Student: The target is a HEAT repeat domain-containing protein from Gammaproteobacteria: MDGGTPLRGFNQILDRSSAKALLDIATDSGGDDDIRIEAVKILGLYHGEYDDAFIKEALVQIINHDAIEDDSLIVNCINTLALLTVNEKEIAFALSIIQGDAYILFKHAAFSLICQNKQHPAALEALEVLLKDSDFGRHAKRELT

The starting design is a 90-residue minibinder: MFEDLFEKIFEHFEEQVRIAFKLFGGSGSDDSDEVSKAALKFMEKRAKIMLKLIDKIENKFELDDEAEDKLSKLRKSIFKFLRLFKRLLK

Here is the predicted structure of the unmutated complex.
Amino acid sequence: MDGGTPLRGFNQILDRSSAKALLDIATDSGGDDDIRIEAVKILGLYHGEYDDAFIKEALVQIINHDAIEDDSLIVNCINTLALLTVNEKEIAFALSIIQGDAYILFKHAAFSLICQNKQHPAALEALEVLLKDSDFGRHAKRELT
Amino acid sequence: MFEDLFEKIFEHFEEQVRIAFKLFGGSGSDDSDEVSKAALKFMEKRAKIMLKLIDKIENKFELDDEAEDKLSKLRKSIFKFLRLFKRLLK
């Protein structure tokens, strides 16, 4: 029994309206990037009793504007995406970042997303593709062994 | 309204403070007597950003009475931490 803090509950669910509020803050391109980043990080505490597609789609849209968005915001969007419900679509997206001309820190975040989801067959397939990648080949070999 | 939002914000803040304590965690001697300025400045920055996030939520959304009460309690809690960090930095 922990009677110290009424706000302590690691198993509590971030309800849909709260997720939408945080996402409204995160997607406001006119907002302060420090505040947007914190909203994105808190979205990663999602323990979904609801479909998180709307969260994932919004994060992907921010990541796709990496040429105009803050680098730290992009990294945090990829990191938070890795904590949501990852399936083939997100794994393919992460692989496309690595295989493209993205900034190296975004590639590292995308690689971490793939490694965090090795229980999914698509992640193992992506690591196989990356074996010949000049930057990630050695890391991919280690993850597969 | 926003049943768990303010609790999740506080959980996030507490984790950031805990990380700062880990950054200056010592060998087990008297390092508890003085918190490094770098750690205190990190924690102060986190508290200020959380207060800005709380202000953004309050200004962007029309909160019902329950949500306003939870927001007020969260703001007070984070402000107490901010005052502590500022006092220790003097």

How does it sit on the target?

Tutor: Every structure and binding effect here is computed, not measured. The binder's Phe2 and Leu5 rest around target Ser17, Ser18, Ala21 and Leu22, and its first helix runs on toward target Ile42. From the second helix, binder Arg46 and Lys56 form salt bridges with target Glu38 and Asp28, respectively. In the following loop, binder Phe61 meets target Ala21.

Student: Round one changes histidine 12 to tyrosine. This first-helix histidine hydrogen-bonds to target Glu38 and touches Lys41, Ile42 and Leu45. Does the mutation leave binding unchanged?

Tutor: No, predicted binding goes up, and this becomes the running best. Tyr12 keeps those contacts, adds packing against target Glu38 and makes a backbone hydrogen bond with target Tyr46. The larger ring probably fills the site better while still offering a polar group.

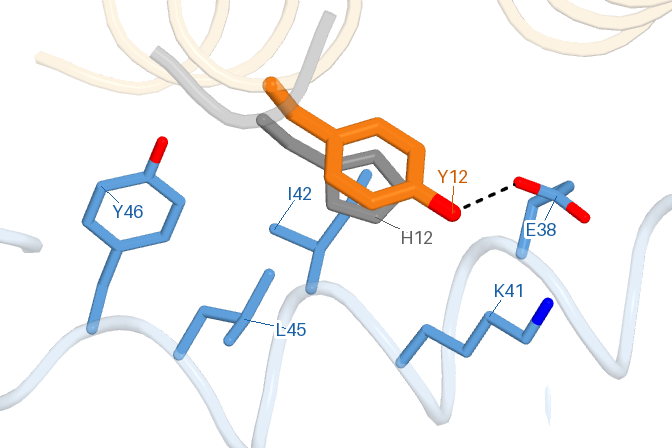
Histidine 12 to tyrosine, with the old side chain gray, the new one orange, and target Glu38, Lys41, Ile42, Leu45 and Tyr46 blue. In every panel, a dashed line is a polar contact in that particular model; a bond that most other predictions lack is treated as absent in the text.

Student: Binder Glu15, in the same helix, has no steady target contact. What is the net effect of changing glutamate 15 to glycine?

Tutor: A net loss in predicted binding, so the glutamate stays. Glycine makes no contact either, and binder Lys8 loses its backbone hydrogen bond with target Tyr46. Flexible glycine may loosen the helix.

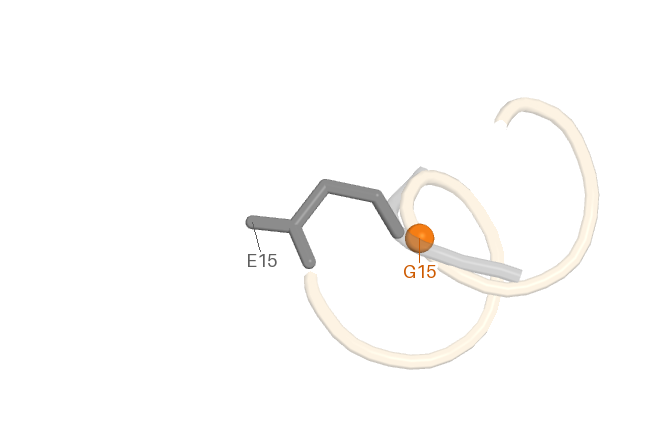
Glutamate 15 to glycine, with no target residue close enough to draw.

Student: Binder Asp65, in the third helix, has no lasting target partner. Is aspartate 65 to glutamate tolerated without loss of affinity?

Tutor: Yes, with predicted affinity about unchanged, though the mutation is not kept. Glutamate preserves the charge and also stays off the target, which likely explains it.

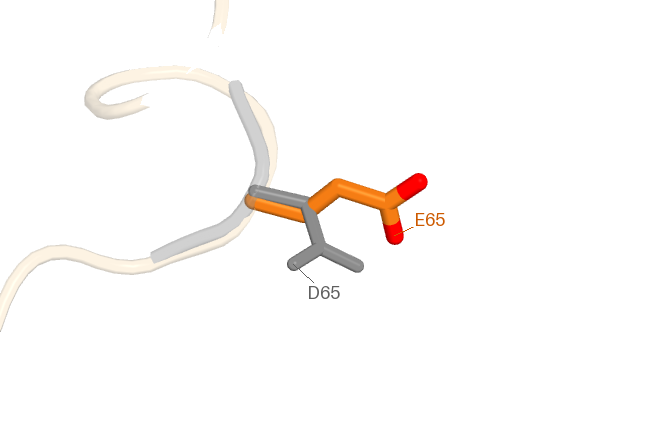
Aspartate 65 to glutamate, with no target residue nearby.

Student: Next come leucine 5 to asparagine, isoleucine 19 to tyrosine and lysine 56 to leucine. In the first helix, Leu5 touches target Ser18 and Leu22, while Ile19 has no steady partner. Lys56 meets target Ile25, Ile35 and Asp28. Is binding unchanged?

Tutor: No, predicted binding falls sharply, and the set is dropped. The binder cannot be placed reliably, so there are no new contacts to read, and this round alone cannot assign blame.

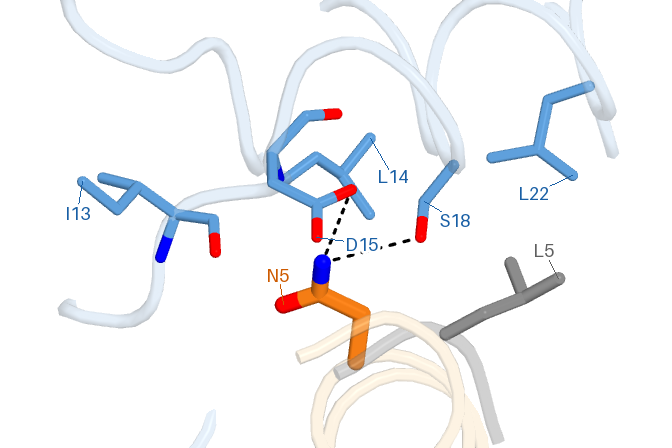
Leucine 5 to asparagine, with target Ile13, Leu14, Asp15, Ser18 and Leu22.

Student: What is the net effect of aspartate 69 to asparagine, at a third-helix position with no regular target contact?

Tutor: Essentially none is predicted, and the running best stands. Asparagine also makes no contact, so this charge seems to matter little.

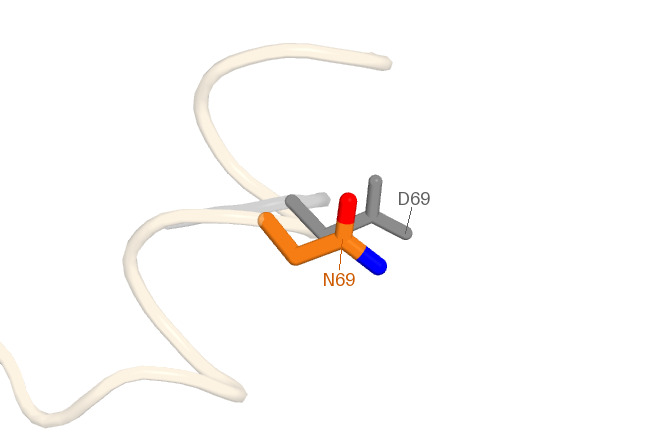
Aspartate 69 to asparagine, with no target residue in range.

Student: Is leucine 5 to asparagine tolerated alone, given that the leucine lies against target Ser18 and Leu22?

Tutor: No, much of the predicted affinity is lost, and Leu5 stays. No dependable pose emerges. Polar asparagine probably cannot replace the hydrophobic packing against target Leu22, and this mutation could account for the earlier triple's loss.

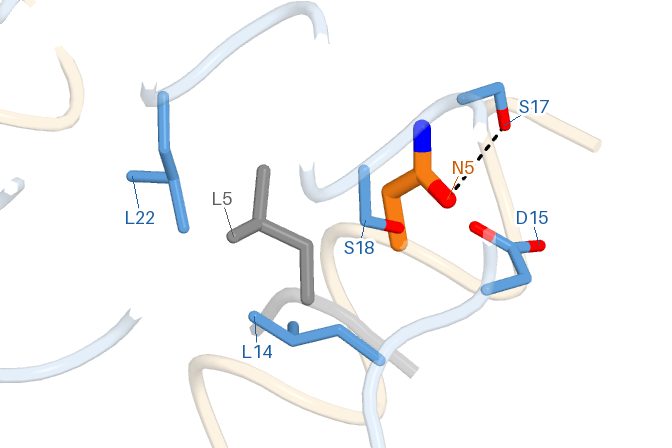
Leucine 5 to asparagine, with target Leu14, Asp15, Ser17, Ser18 and Leu22.

Student: Now take phenylalanine 2 to leucine, tyrosine 12 to aspartate and phenylalanine 61 to valine. In the running best, Phe2 touches target Ser17 and Ala21, Tyr12 fills its site beside target Glu38, and Phe61 covers target Ala21, Asp24 and Ile25. Do these leave binding unchanged?

Tutor: No, computed binding drops steeply, and none is kept. The binder shifts: Leu2 meets target Ser18, Asp12 only hydrogen-bonds to target Tyr46, and Val61 grazes target Ala21. Lost aromatic packing and repulsion from target Glu38 are plausible causes, but they cannot be separated.

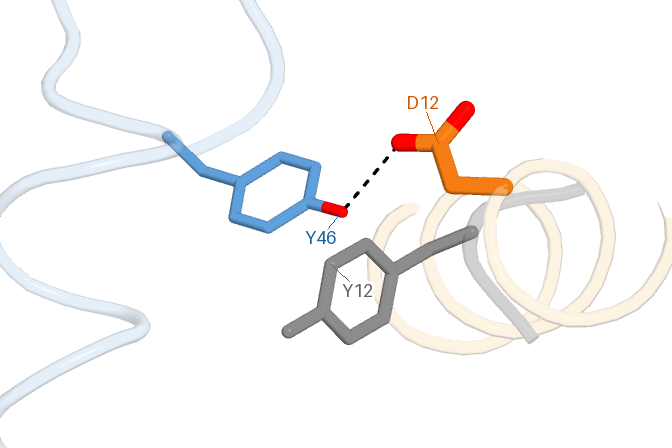
Tyrosine 12 to aspartate, with target Tyr46.

Student: What is the net effect of phenylalanine 61 to leucine alone, replacing the ring over target Ala21, Asp24 and Ile25?

Tutor: A large net loss in predicted binding, so Phe61 remains. Leucine reaches only target Ala21, and binder Lys56 loses its hold on target Asp28 and Ile35. Being hydrophobic is apparently not enough here without the ring's breadth.

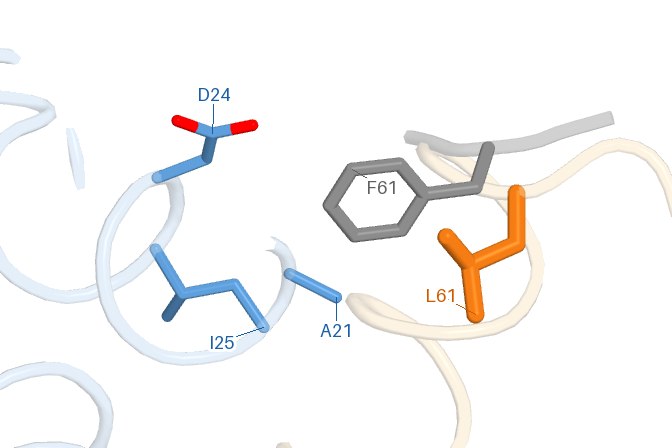
Phenylalanine 61 to leucine, with target Ala21, Asp24 and Ile25.

Student: Is the combination of phenylalanine 2 to asparagine, aspartate 4 to alanine and leucine 5 to asparagine tolerated? Phe2 and Leu5 cover target Ser17, Ser18, Ala21 and Leu22. Asp4, in the opening loop, has a backbone hydrogen bond with target Asp15, despite their like charges.

Tutor: No, predicted affinity falls heavily, and the running best stands. There is no trustworthy pose. Any relief of charge repulsion is probably outweighed by lost hydrophobic packing.

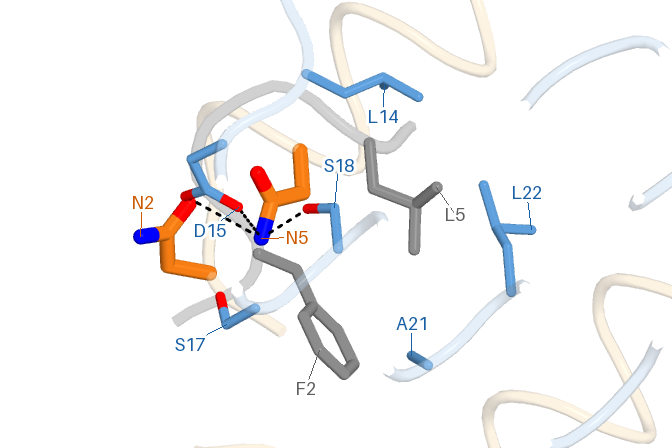
Leucine 5 and phenylalanine 2 each to asparagine, with target residues including Ser17, Ser18, Ala21 and Leu22.

Student: Binder Glu7, in the first helix, touches target Leu7 in the starting design but has no steady partner in the running best. Does glutamate 7 to alanine leave binding unchanged?

Tutor: Yes, predicted binding is about the same, and the mutation is not adopted. Alanine has no partner either. Binder Glu11 gains contact with target Phe10 while binder Lys8 loses target Leu14, apparently to little effect.

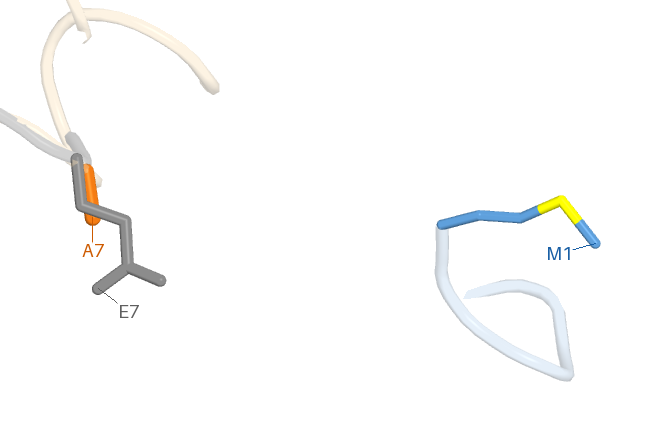
Glutamate 7 to alanine, with target Met1.

Student: What is the net effect of arginine 46 to tyrosine, lysine 52 to phenylalanine and phenylalanine 61 to histidine? In the second helix, Arg46 pairs with target Glu38 near Lys41, and Lys52 touches target Ile35. Phe61 covers target Ala21, Asp24 and Ile25.

Tutor: A large net loss in modelled binding, so all are discarded. The binder's placement is uncertain. Losing the salt bridge or putting a smaller, more polar ring at position 61 might contribute, but no mutation is isolated.

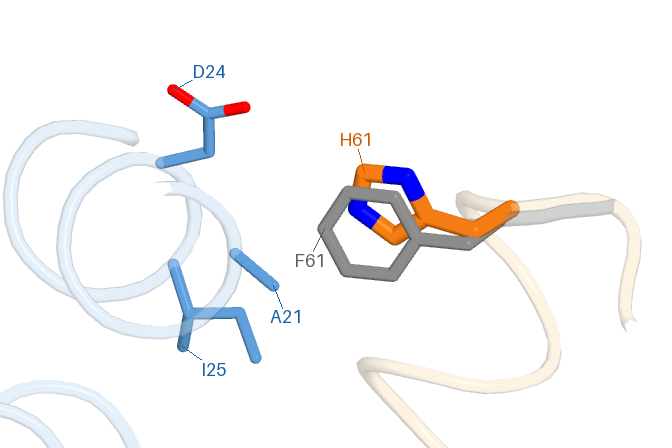
Phenylalanine 61 to histidine, with target Ala21, Asp24 and Ile25.

Student: Are lysine 8 to alanine, isoleucine 19 to tyrosine and lysine 56 to leucine tolerated together? First-helix Lys8 touches target Gln12, Leu14 and Tyr46, Ile19 has no steady partner, and Lys56 meets target Ile25, Ile35 and Asp28.

Tutor: Yes, and predicted affinity even improves, making this the running best. Ala8 rests against target Tyr46, as binder Glu11 and Tyr12 now do, and Glu11 also reaches target Gln12. Leu56 keeps only target Ile25, and Tyr19 stays off the target. Alanine may let the helix settle closer, and leucine suits a hydrophobic neighbour, but the credit belongs to the set.

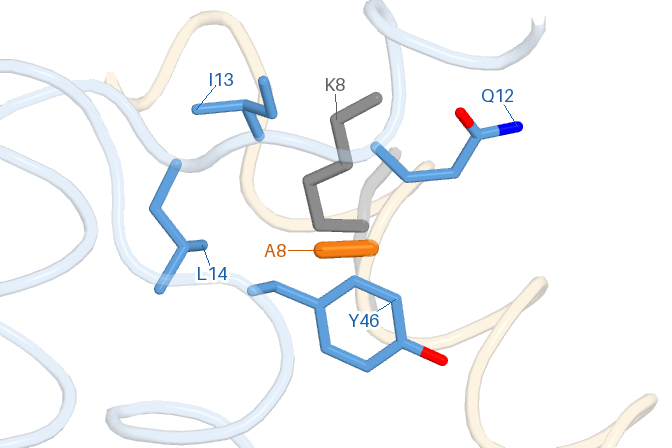
Lysine 8 to alanine, with target Gln12, Ile13, Leu14 and Tyr46.

Student: On this new background come phenylalanine 2 to asparagine, aspartate 4 to alanine and leucine 5 to asparagine. Phe2 still meets target Ser17 and Ala21, Asp4 target Asp15, and Leu5 target Ser18 and Leu22. Is binding unchanged?

Tutor: No, predicted binding goes far down, and the set is dropped. In a shifted pose, Asn2 only brushes target Ser17, Ala4 rests on that serine, and Asn5 makes backbone hydrogen bonds with target Asp15 and Ser18 but leaves Leu22. These bonds seem a poor substitute for hydrophobic packing.

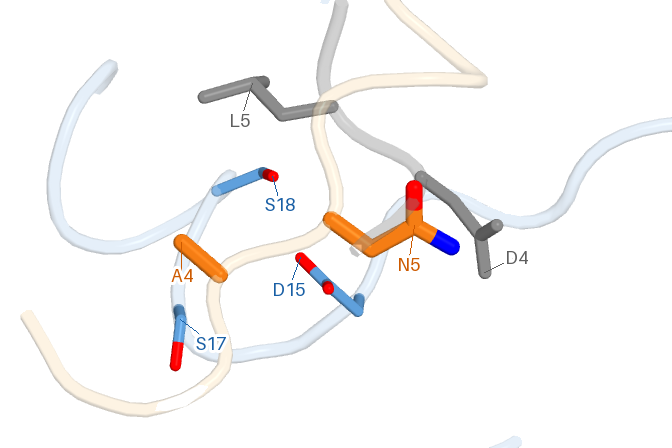
Leucine 5 to asparagine and aspartate 4 to alanine, with target Asp15, Ser17 and Ser18.

Student: What is the net effect of leucine 5 to asparagine, arginine 46 to valine and alanine 67 to aspartate? Leu5 sits on target Ser18 and Leu22, Arg46 pairs with target Glu38, and third-helix Ala67 has no steady partner.

Tutor: A large net loss in predicted binding, and nothing carries forward. No reliable pose is found. Asn5 is damaging even alone, so we learn little about the other two.

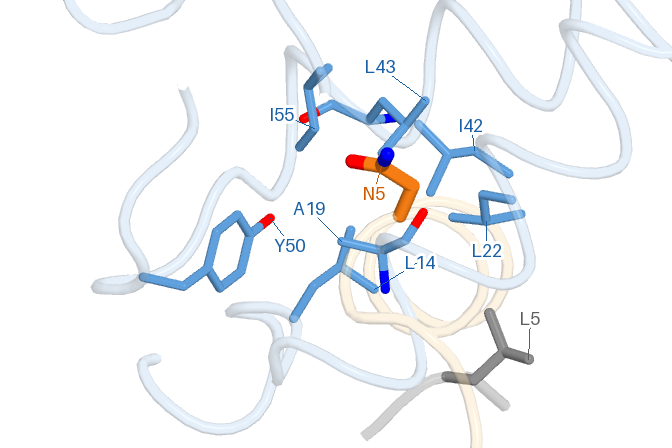
Leucine 5 to asparagine, with target residues including Leu14, Leu22 and Ile42.

Student: Is phenylalanine 2 to asparagine tolerated alone, removing the ring from target Ser17 and Ala21?

Tutor: No, the predicted loss of affinity is large, and Phe2 stays. Asparagine only skims target Asp15, Ser17 and Ser18, and binder Glu3 and Asp4 lose their backbone hydrogen bonds with target Asp15. The ring probably holds this loop in place.

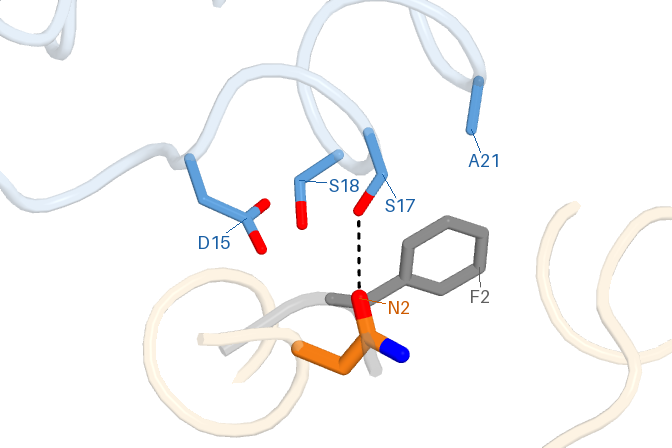
Phenylalanine 2 to asparagine, with target Asp15, Ser17, Ser18 and Ala21.

Student: Does phenylalanine 2 to proline, at that same contact with target Ser17 and Ala21, leave binding unchanged?

Tutor: No, predicted binding goes down, though less severely, and the running best stands. Proline hardly reaches target Ser18, and the same backbone bonds disappear. A new salt bridge from binder Lys45 to target Asp34 may soften the loss, but proline seems too small to replace the ring.

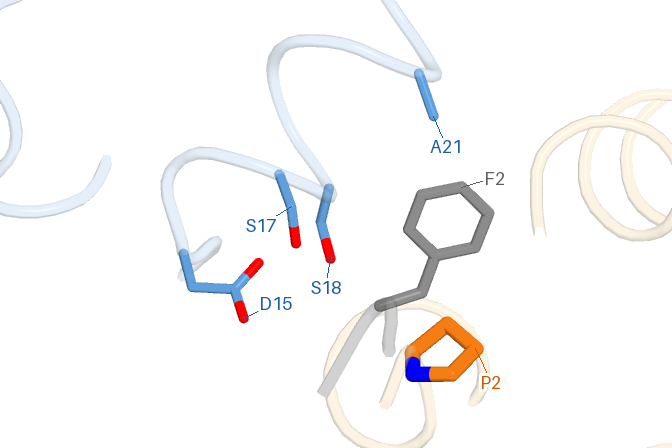
Phenylalanine 2 to proline, with target Asp15, Ser17, Ser18 and Ala21.

Student: What is the net effect of phenylalanine 10 to leucine, phenylalanine 61 to leucine and serine 72 to isoleucine? Binder Phe10 and Ser72, in the first and third helices, lack steady target contacts, while Phe61 covers target Ala21, Asp24 and Ile25.

Tutor: A net loss in computed binding, so none is kept. Leu10 and Ile72 stay off the target, Leu61 retains only target Ala21, and binder Phe2 trades target Ala21 for Ser18. The earlier single mutation makes Leu61 the likeliest cause, though the contacts do not clearly explain the milder loss here.

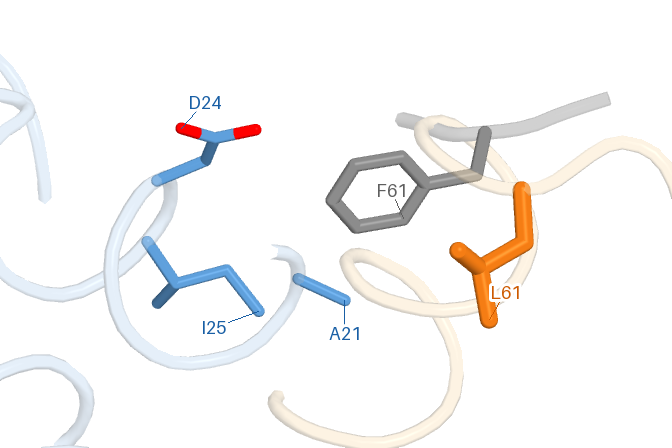
Phenylalanine 61 to leucine, with target Ala21, Asp24 and Ile25.

Student: Which design is best overall?

Tutor: The one carrying histidine 12 to tyrosine, lysine 8 to alanine, isoleucine 19 to tyrosine and lysine 56 to leucine. It is predicted to bind better than the start, with a confidently modelled interface in which binder Lys60 now pairs with target Asp28.

Its sequence is: MFEDLFEAIFEYFEEQVRYAFKLFGGSGSDDSDEVSKAALKFMEKRAKIMLKLIDLIENKFELDDEAEDKLSKLRKSIFKFLRLFKRLLK

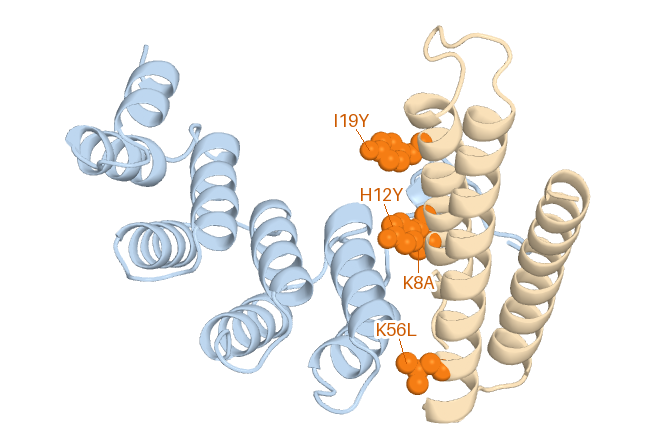
The whole final complex, with the target pale blue, the binder pale orange and side chains that differ from the start as orange spheres.

Student: So what does this target want from a binder?

Tutor: The predictions favor hydrophobic anchors along the target stretch from Ser17 to Ile25: phenylalanine at binder positions 2 and 61, and leucine at 5. They also favor tyrosine at 12, packing against target Ile42, Leu45 and Tyr46 while hydrogen-bonding to Glu38. Binder Ala8, Tyr19 and Leu56 are favored as a group. Binder Arg46 supplies a salt bridge to target Glu38, though its worth is never tested alone.

Mutations at binder positions 7, 65 and 69 make little predicted difference. The predictions argue against asparagine at 2 or 5, proline at 2, smaller side chains at 61, and glycine at 15 within the first helix.